# Side-chain changes in a minibinder against a CdiI immunity protein

The starting design is an 89-residue minibinder that lays two helices against its target, a CdiI immunity protein domain-containing protein from Actinomycetes.

Target sequence: MDMEKIQYLAQAYFHQDYDLEAEEPIQILTEFRDGEPPEVVEELRGAMERVLSSGVCEEELAALWLDRAGACYDPRQDGIEMSVWFRQMIDALV

Starting design: GVEEQIEIVKEIIEIVEDELRNAFRTLIEAEQGKERGEPAEIYDPETGEYIPVDEERDDVIKEAQKTIRIALEILSILEDILEALEALQ

Computed backbone of the complex, before any changes:
């Protein structure tokens, strides 16, 4: 249930061309918040909050975001830890 | 039987996966052409071509996004069903 919410963000918004319209990856979360129905935004925010609360390590978060969800953006290339990236995404959806 | 049910579910999964791929192709094209103001197109899997539609690109983008979201939800359910059926063998 939670995984497909994160998959939707990753596949529809962080696909291979994600950087064509956003100078910084976090701006994509603002687009999601502003363009999606409020219930979809809240479902995603809750799913990510539950993932962080589960206590998974950095490697598990990376596998979740990059491999299971299929995102084409790896925040670690920008020096951002995966847990910090998840927190940034959650905060952007408030 | 269970074996026949498993095969039916796998066929449905393939259909939904095809729908997901088509919607994704439409999404990518729609986003790439948005800045140019060109007529919106939708990927037609029967011809392998993009066909013009009488819709705005922003509407095509939103519809493709919705299709992707729903397809992912359906795939999650079908995979759970498949797992349950396979456990009965």

Binder helix 1 lies along target A12 and the loop carrying H15, Q16 and D17. Helix 2 crosses target Y8 and reaches K5, Q7, Y13 and V40. All structures and binding effects described here are computed, and none has been measured.

## The contacts around target Y8, A12 and H15

In trial 1, L27W+L72Y comes out far behind the starting design in the prediction. Binder L27 originally rests on target A12, and L72 on target Q7 and Y8. The variant cannot be placed reliably, perhaps because the aromatic rings need more room than the leucines.

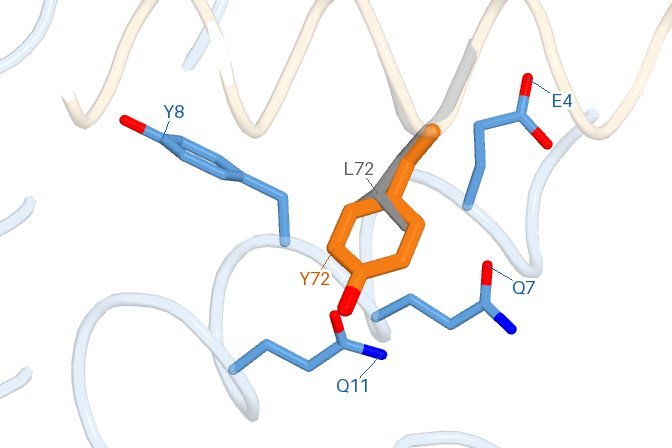
L72Y, overlaid on the earlier pose, with the old side chain gray, the new one orange and target E4, Q7, Y8 and Q11 blue. Only one of the repeated predictions is pictured each time, with dashes for its possible hydrogen bonds; the description keeps to bonds found in a majority of the models.

Trial 2, I28L+Q65K, is predicted to strengthen binding greatly and becomes the best design so far. Binder L28 keeps isoleucine's contact with target H15 and adds Q16. Binder K65 retains the contacts with target Y8 and Y13, including a backbone hydrogen bond to Y8, but loses the hydrogen bond to Y13. A positive charge may suit this acidic target, although either change could supply the gain.

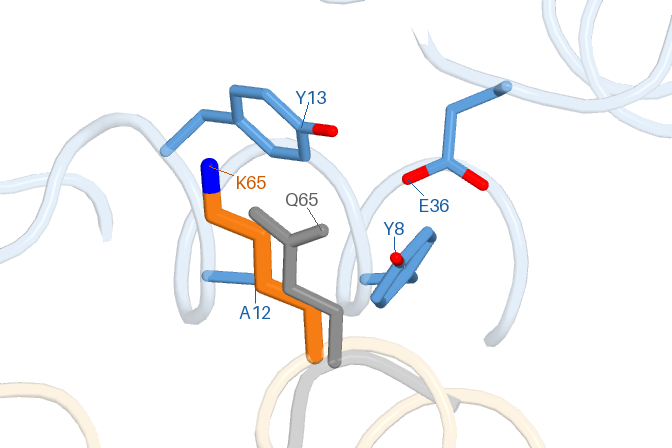
Q65K beside target Y8, A12, Y13 and E36.

In trial 3, L27K+E73W falls far behind the best design so far in the prediction. Binder K27 hydrogen-bonds to the backbone of target A12, while W73 trades a salt bridge with target K5 for contact with E4. Binder F24 and L28 both lose target H15, suggesting a poorer fit along the loop.

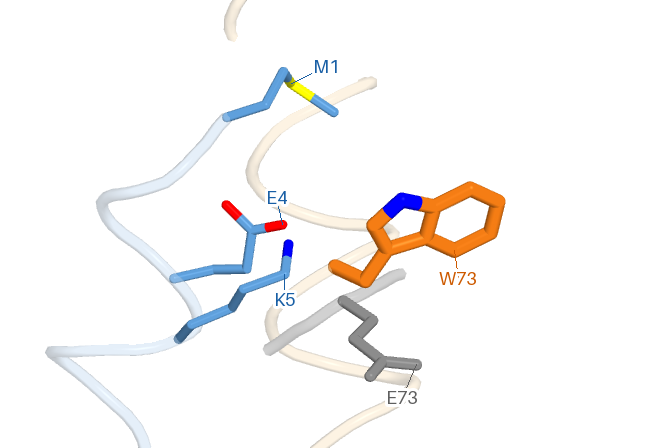
E73W with target M1, E4 and K5.

Trial 4, F24K+R57H, comes out ahead in the prediction, and both changes are kept. Binder F24 leans on target H15, whereas K24 lies against target Q11 and hydrogen-bonds to it. Binder I68 also gains contact with target A12. Position 57 makes no lasting contact in either form, so position 24 is the likelier contributor.

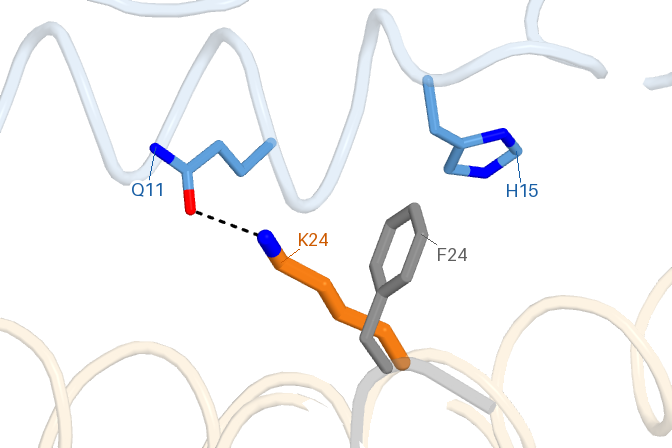
F24K with target Q11 and H15.

In trial 5, R69K+L72F is predicted to weaken binding sharply. Binder K69 preserves arginine's contact with target Y8 and salt bridge to E36, but no longer reaches V40. Binder F72 meets target Q7, Y8 and Q11 just as leucine does. Such similar contacts leave the size of the loss unexplained.

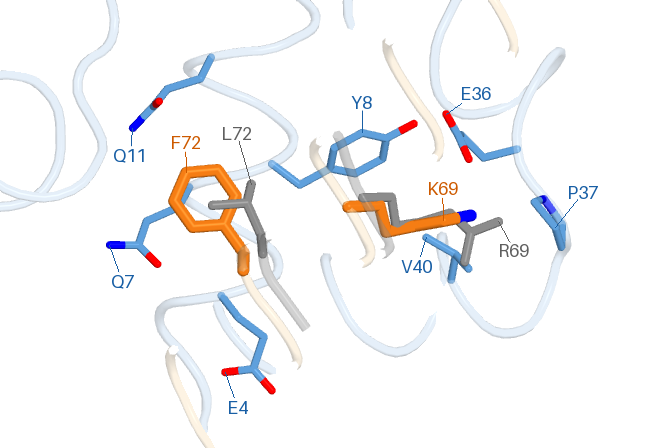
R69K+L72F among target Q7, Y8, Q11, E36 and V40.

## The target's N-terminus and acidic surface

Trial 6, K24Q+S76Y, leaves predicted binding about the same and is not kept. Binder Q24 maintains the hydrogen bond to target Q11, and Y76 adds target M1 to serine's contact with E4. Touching more of the target does not necessarily improve a design.

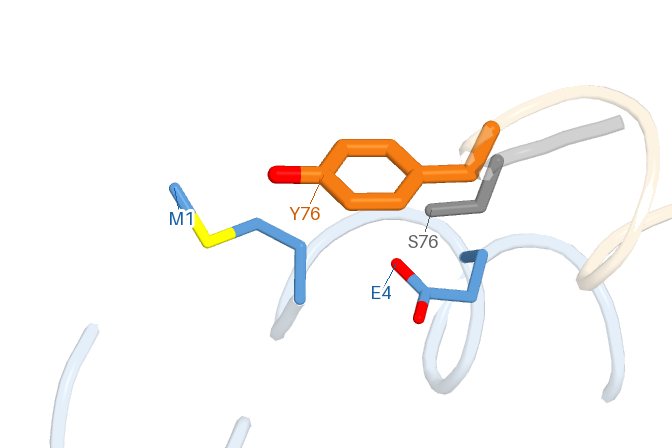
S76Y beside target M1 and E4.

With R21D+E31L, trial 7 moves ahead in the prediction and becomes the best design so far. Binder E31 hydrogen-bonds to target H15 but sits near the negative charge of target E21. Leucine gives up that bond and rests against E21, while binder K65 gains salt bridges to target E21 and target E31. Relief of repulsion is a plausible cause, though R21D, which has no stable target contact, is not tested alone.

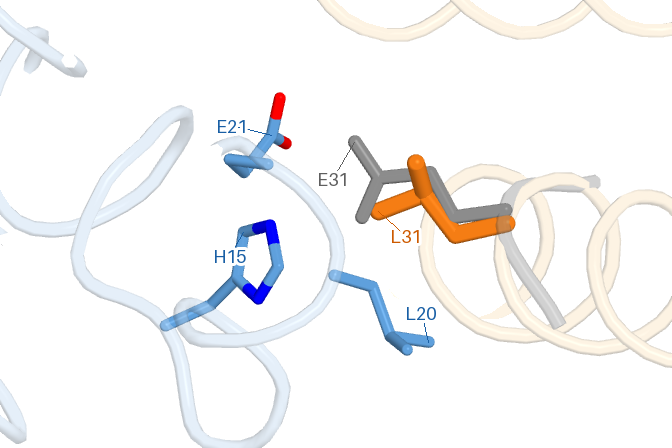
Binder change E31L with target H15, L20 and E21.

The prediction puts trial 8, L27R+R69G, far behind. Binder R27 exchanges target A12 for contact with H15 and a hydrogen bond to the Q11 backbone. Binder G69 loses target V40 and the E36 salt bridge, and only grazes Y8. Glycine's flexibility may also loosen helix 2.

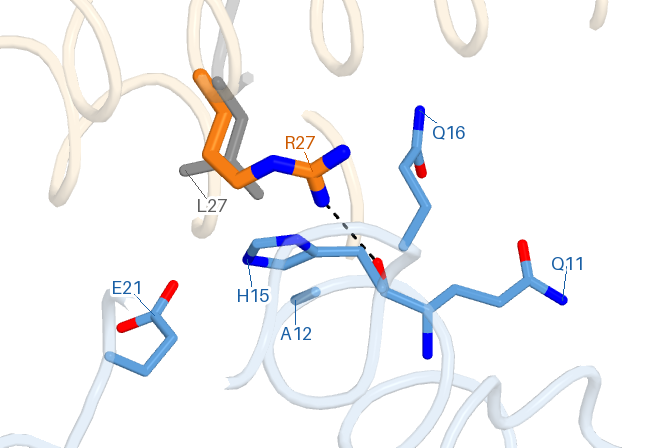
L27R with target Q11, A12, H15, Q16 and E21.

In trial 9, K65Q+K66L is predicted to weaken binding greatly. The binder adopts a different pose, with Q65 hydrogen-bonding to target Q11 in place of lysine's contacts and salt bridges. Binder position 66 loses its faint contact with target Y8. Removing the positive charges may release an anchor.

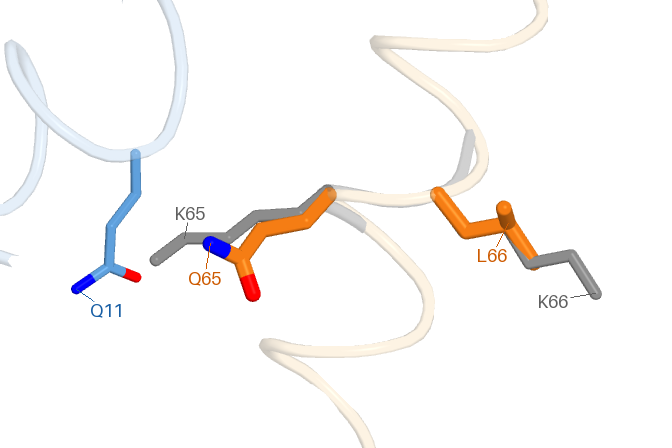
K65Q+K66L near target Q11, with the old binder overlaid on the new pose.

## The H15–D17 loop and the surface beside it

Trial 10, L28N+D80V, comes out roughly level in the prediction and is set aside. Binder L28 spans target H15, Q16 and D17, whereas N28 hydrogen-bonds to Q16. Binder position 80 loses only a glancing contact with target M1. The loop appears to accept a polar partner as well as a nonpolar one.

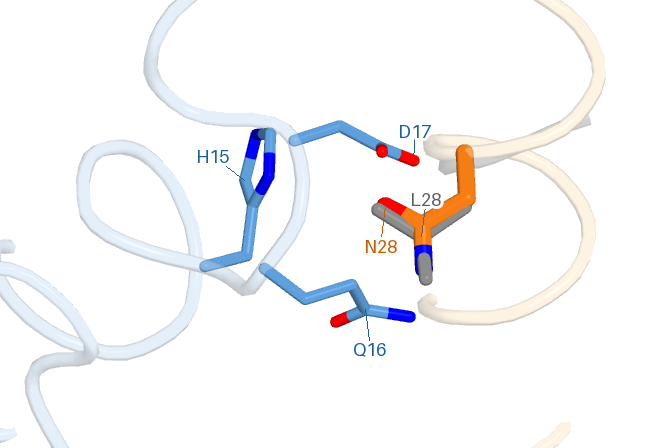
L28N against target H15, Q16 and D17.

For trial 11, L27K+L31I, predicted binding is much weaker. Binder K27 keeps contact with target A12 and adds hydrogen bonds to its backbone and to H15, plus a salt bridge to E21. Binder position 31 shifts from target E21 to L20, and binder L28 loses target H15. The new polar bonds may not repay the cost of stripping water from lysine.

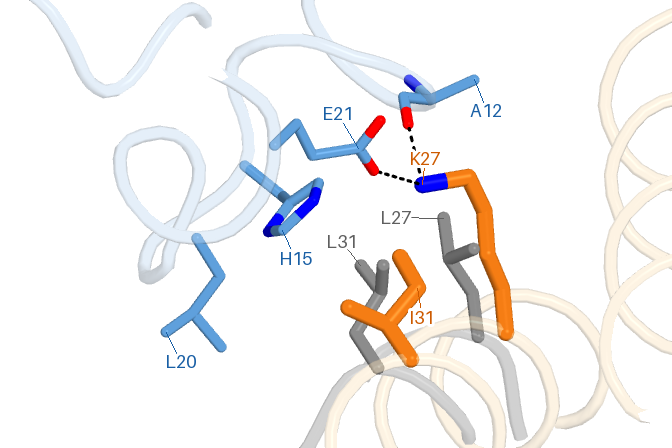
L27K+L31I with target A12, H15, L20 and E21.

Trial 12, K65E+R69E, lands far behind in the prediction. The charge reversals remove the salt bridges to target E21, E31 and E36, and the pose changes. Binder E65 now touches target Q11, while E69 meets target H15 close to the negative D17. This fits a preference for positive charge on this stretch of helix 2.

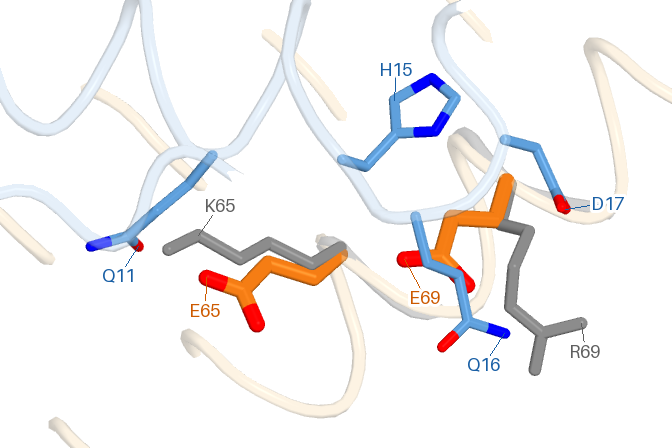
K65E+R69E near target Q11, H15, Q16 and D17, with the old binder overlaid on the new pose.

## The surface around target Y8 and Q11

In trial 13, L31H+R69W is predicted to weaken binding markedly. Binder H31 adds contact with target H15 and a hydrogen bond to E21, while binder K65 loses its bonds to target E21 and Y8. Binder W69 keeps target Y8 and V40 and reaches K5, but forfeits the E36 salt bridge. The added contacts apparently cannot replace those lost.

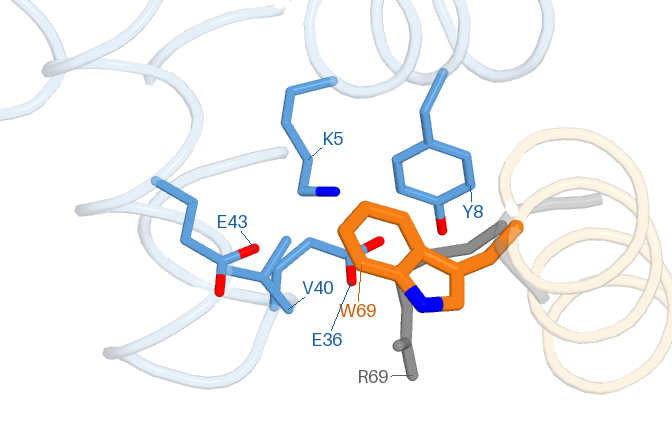
R69W among target K5, Y8, E36, V40 and E43.

Trial 14, K24V+K65Q, comes out behind in the prediction. Valine cannot make binder K24's side-chain hydrogen bond to target Q11. Binder Q65 holds the backbone hydrogen bond to target Y8 but lacks lysine's salt bridges. The loss is milder than in trial 9, which shares K65Q, so the accompanying change evidently matters.

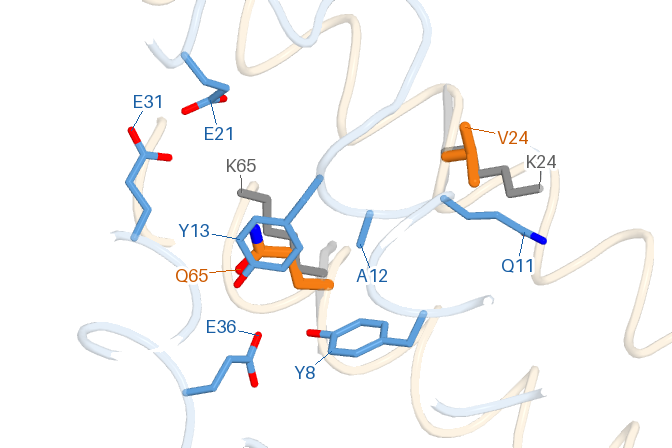
K24V+K65Q with target Y8, Q11, Y13, E21 and E31.

## The surface from target A12 to E21

Trial 15, L27Y+Q32Y, trails far behind in the prediction. Binder Y27 replaces leucine's nonpolar contact with hydrogen bonds to the target's A12 backbone and E21, and touches H15. Binder Y32 keeps the hydrogen bond to target D17 and adds L20. Binder L28 loses target Q16 and D17, and L31 loses target E21, suggesting that the rings displace their neighbors.

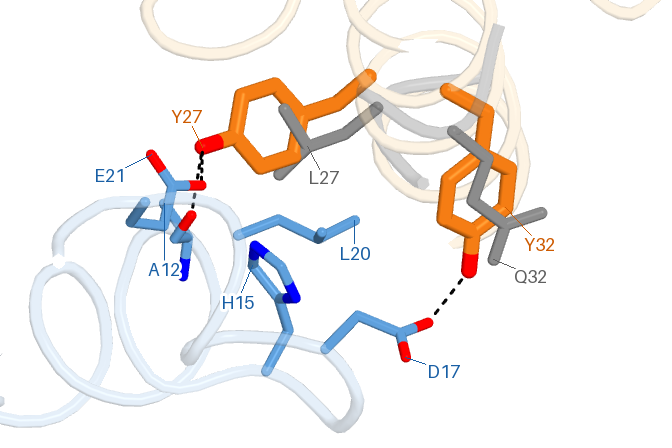
L27Y+Q32Y with target A12, H15, D17, L20 and E21.

In trial 16, K65N+S76N is predicted to weaken binding by a large margin. The pose shifts, and binder N65 hydrogen-bonds to target Q11 instead of pairing with the acidic residues. Binder position 76 loses a hydrogen bond to target E4 and merely brushes target E21. A short, neutral side chain seems a poor substitute for K65.

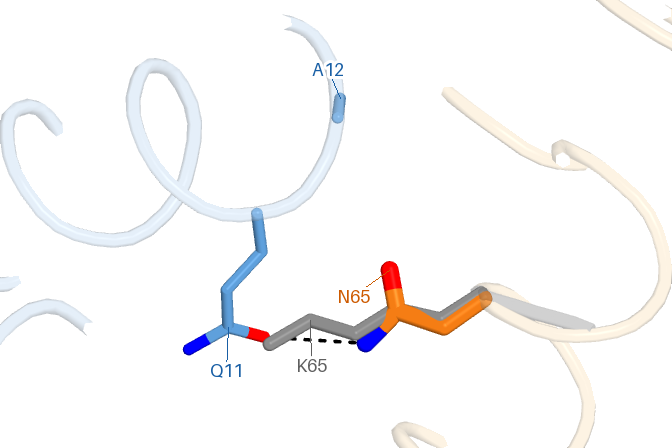
K65N near target Q11 and A12, with the old binder overlaid on the new pose.

The prediction places trial 17, L20I+L31P, far behind. Binder position 20 scarcely reaches target Q11 in either form, and P31 retains little of leucine's contact with target E21. Binder Q32 loses its hydrogen bond to target D17, and K65 its salt bridge to target E21. Proline lacks a backbone amide hydrogen and probably distorts helix 1.

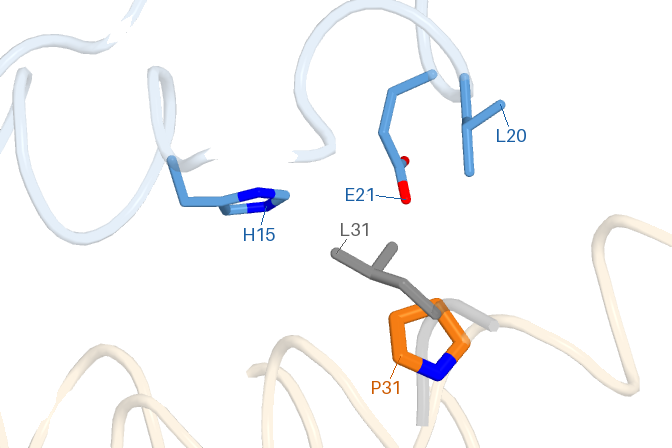
L31P beside target H15, L20 and E21.

## The whole interface

The best design overall comes from trial 7 and is far ahead of the start in the prediction. It carries R21D+F24K+I28L+E31L+R57H+Q65K.

Final design: GVEEQIEIVKEIIEIVEDELDNAKRTLLEALQGKERGEPAEIYDPETGEYIPVDEEHDDVIKEAKKTIRIALEILSILEDILEALEALQ

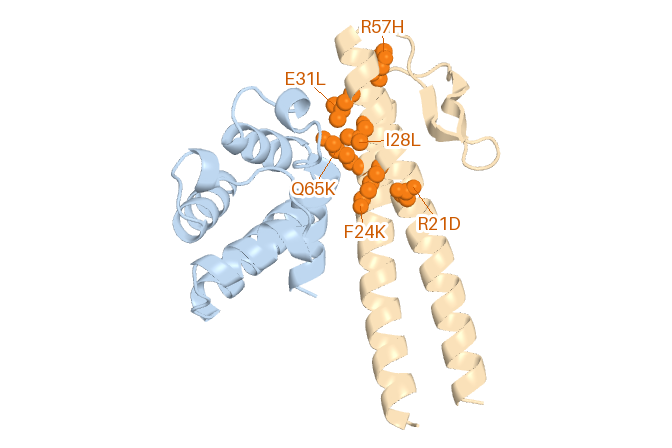
The final complex, with the target pale blue, the binder pale orange and side chains that differ from the start as orange spheres.

Because the changes come in pairs, preferences at single positions are inferences. On binder helix 2, the predictions favor long, positive side chains: K65 for target E21 and E31, and R69 for target E36, Y8 and V40. Aliphatic binder residues I68 and L72 cover the surface around target Y8.

On binder helix 1, they favor L27 against target A12, L31 beside target E21, and a hydrogen-bonding lysine or glutamine at position 24 for target Q11. Binder Q32 supplies a hydrogen bond to target D17. Binder position 28 appears to accept leucine or asparagine, and position 76 serine or tyrosine.

The predictions favor binders that avoid aromatic or positively charged side chains at 27, aromatic rings at 72, loss of positive charge at 65 or 69, and proline or glycine at the helical contact positions 31 and 69, respectively.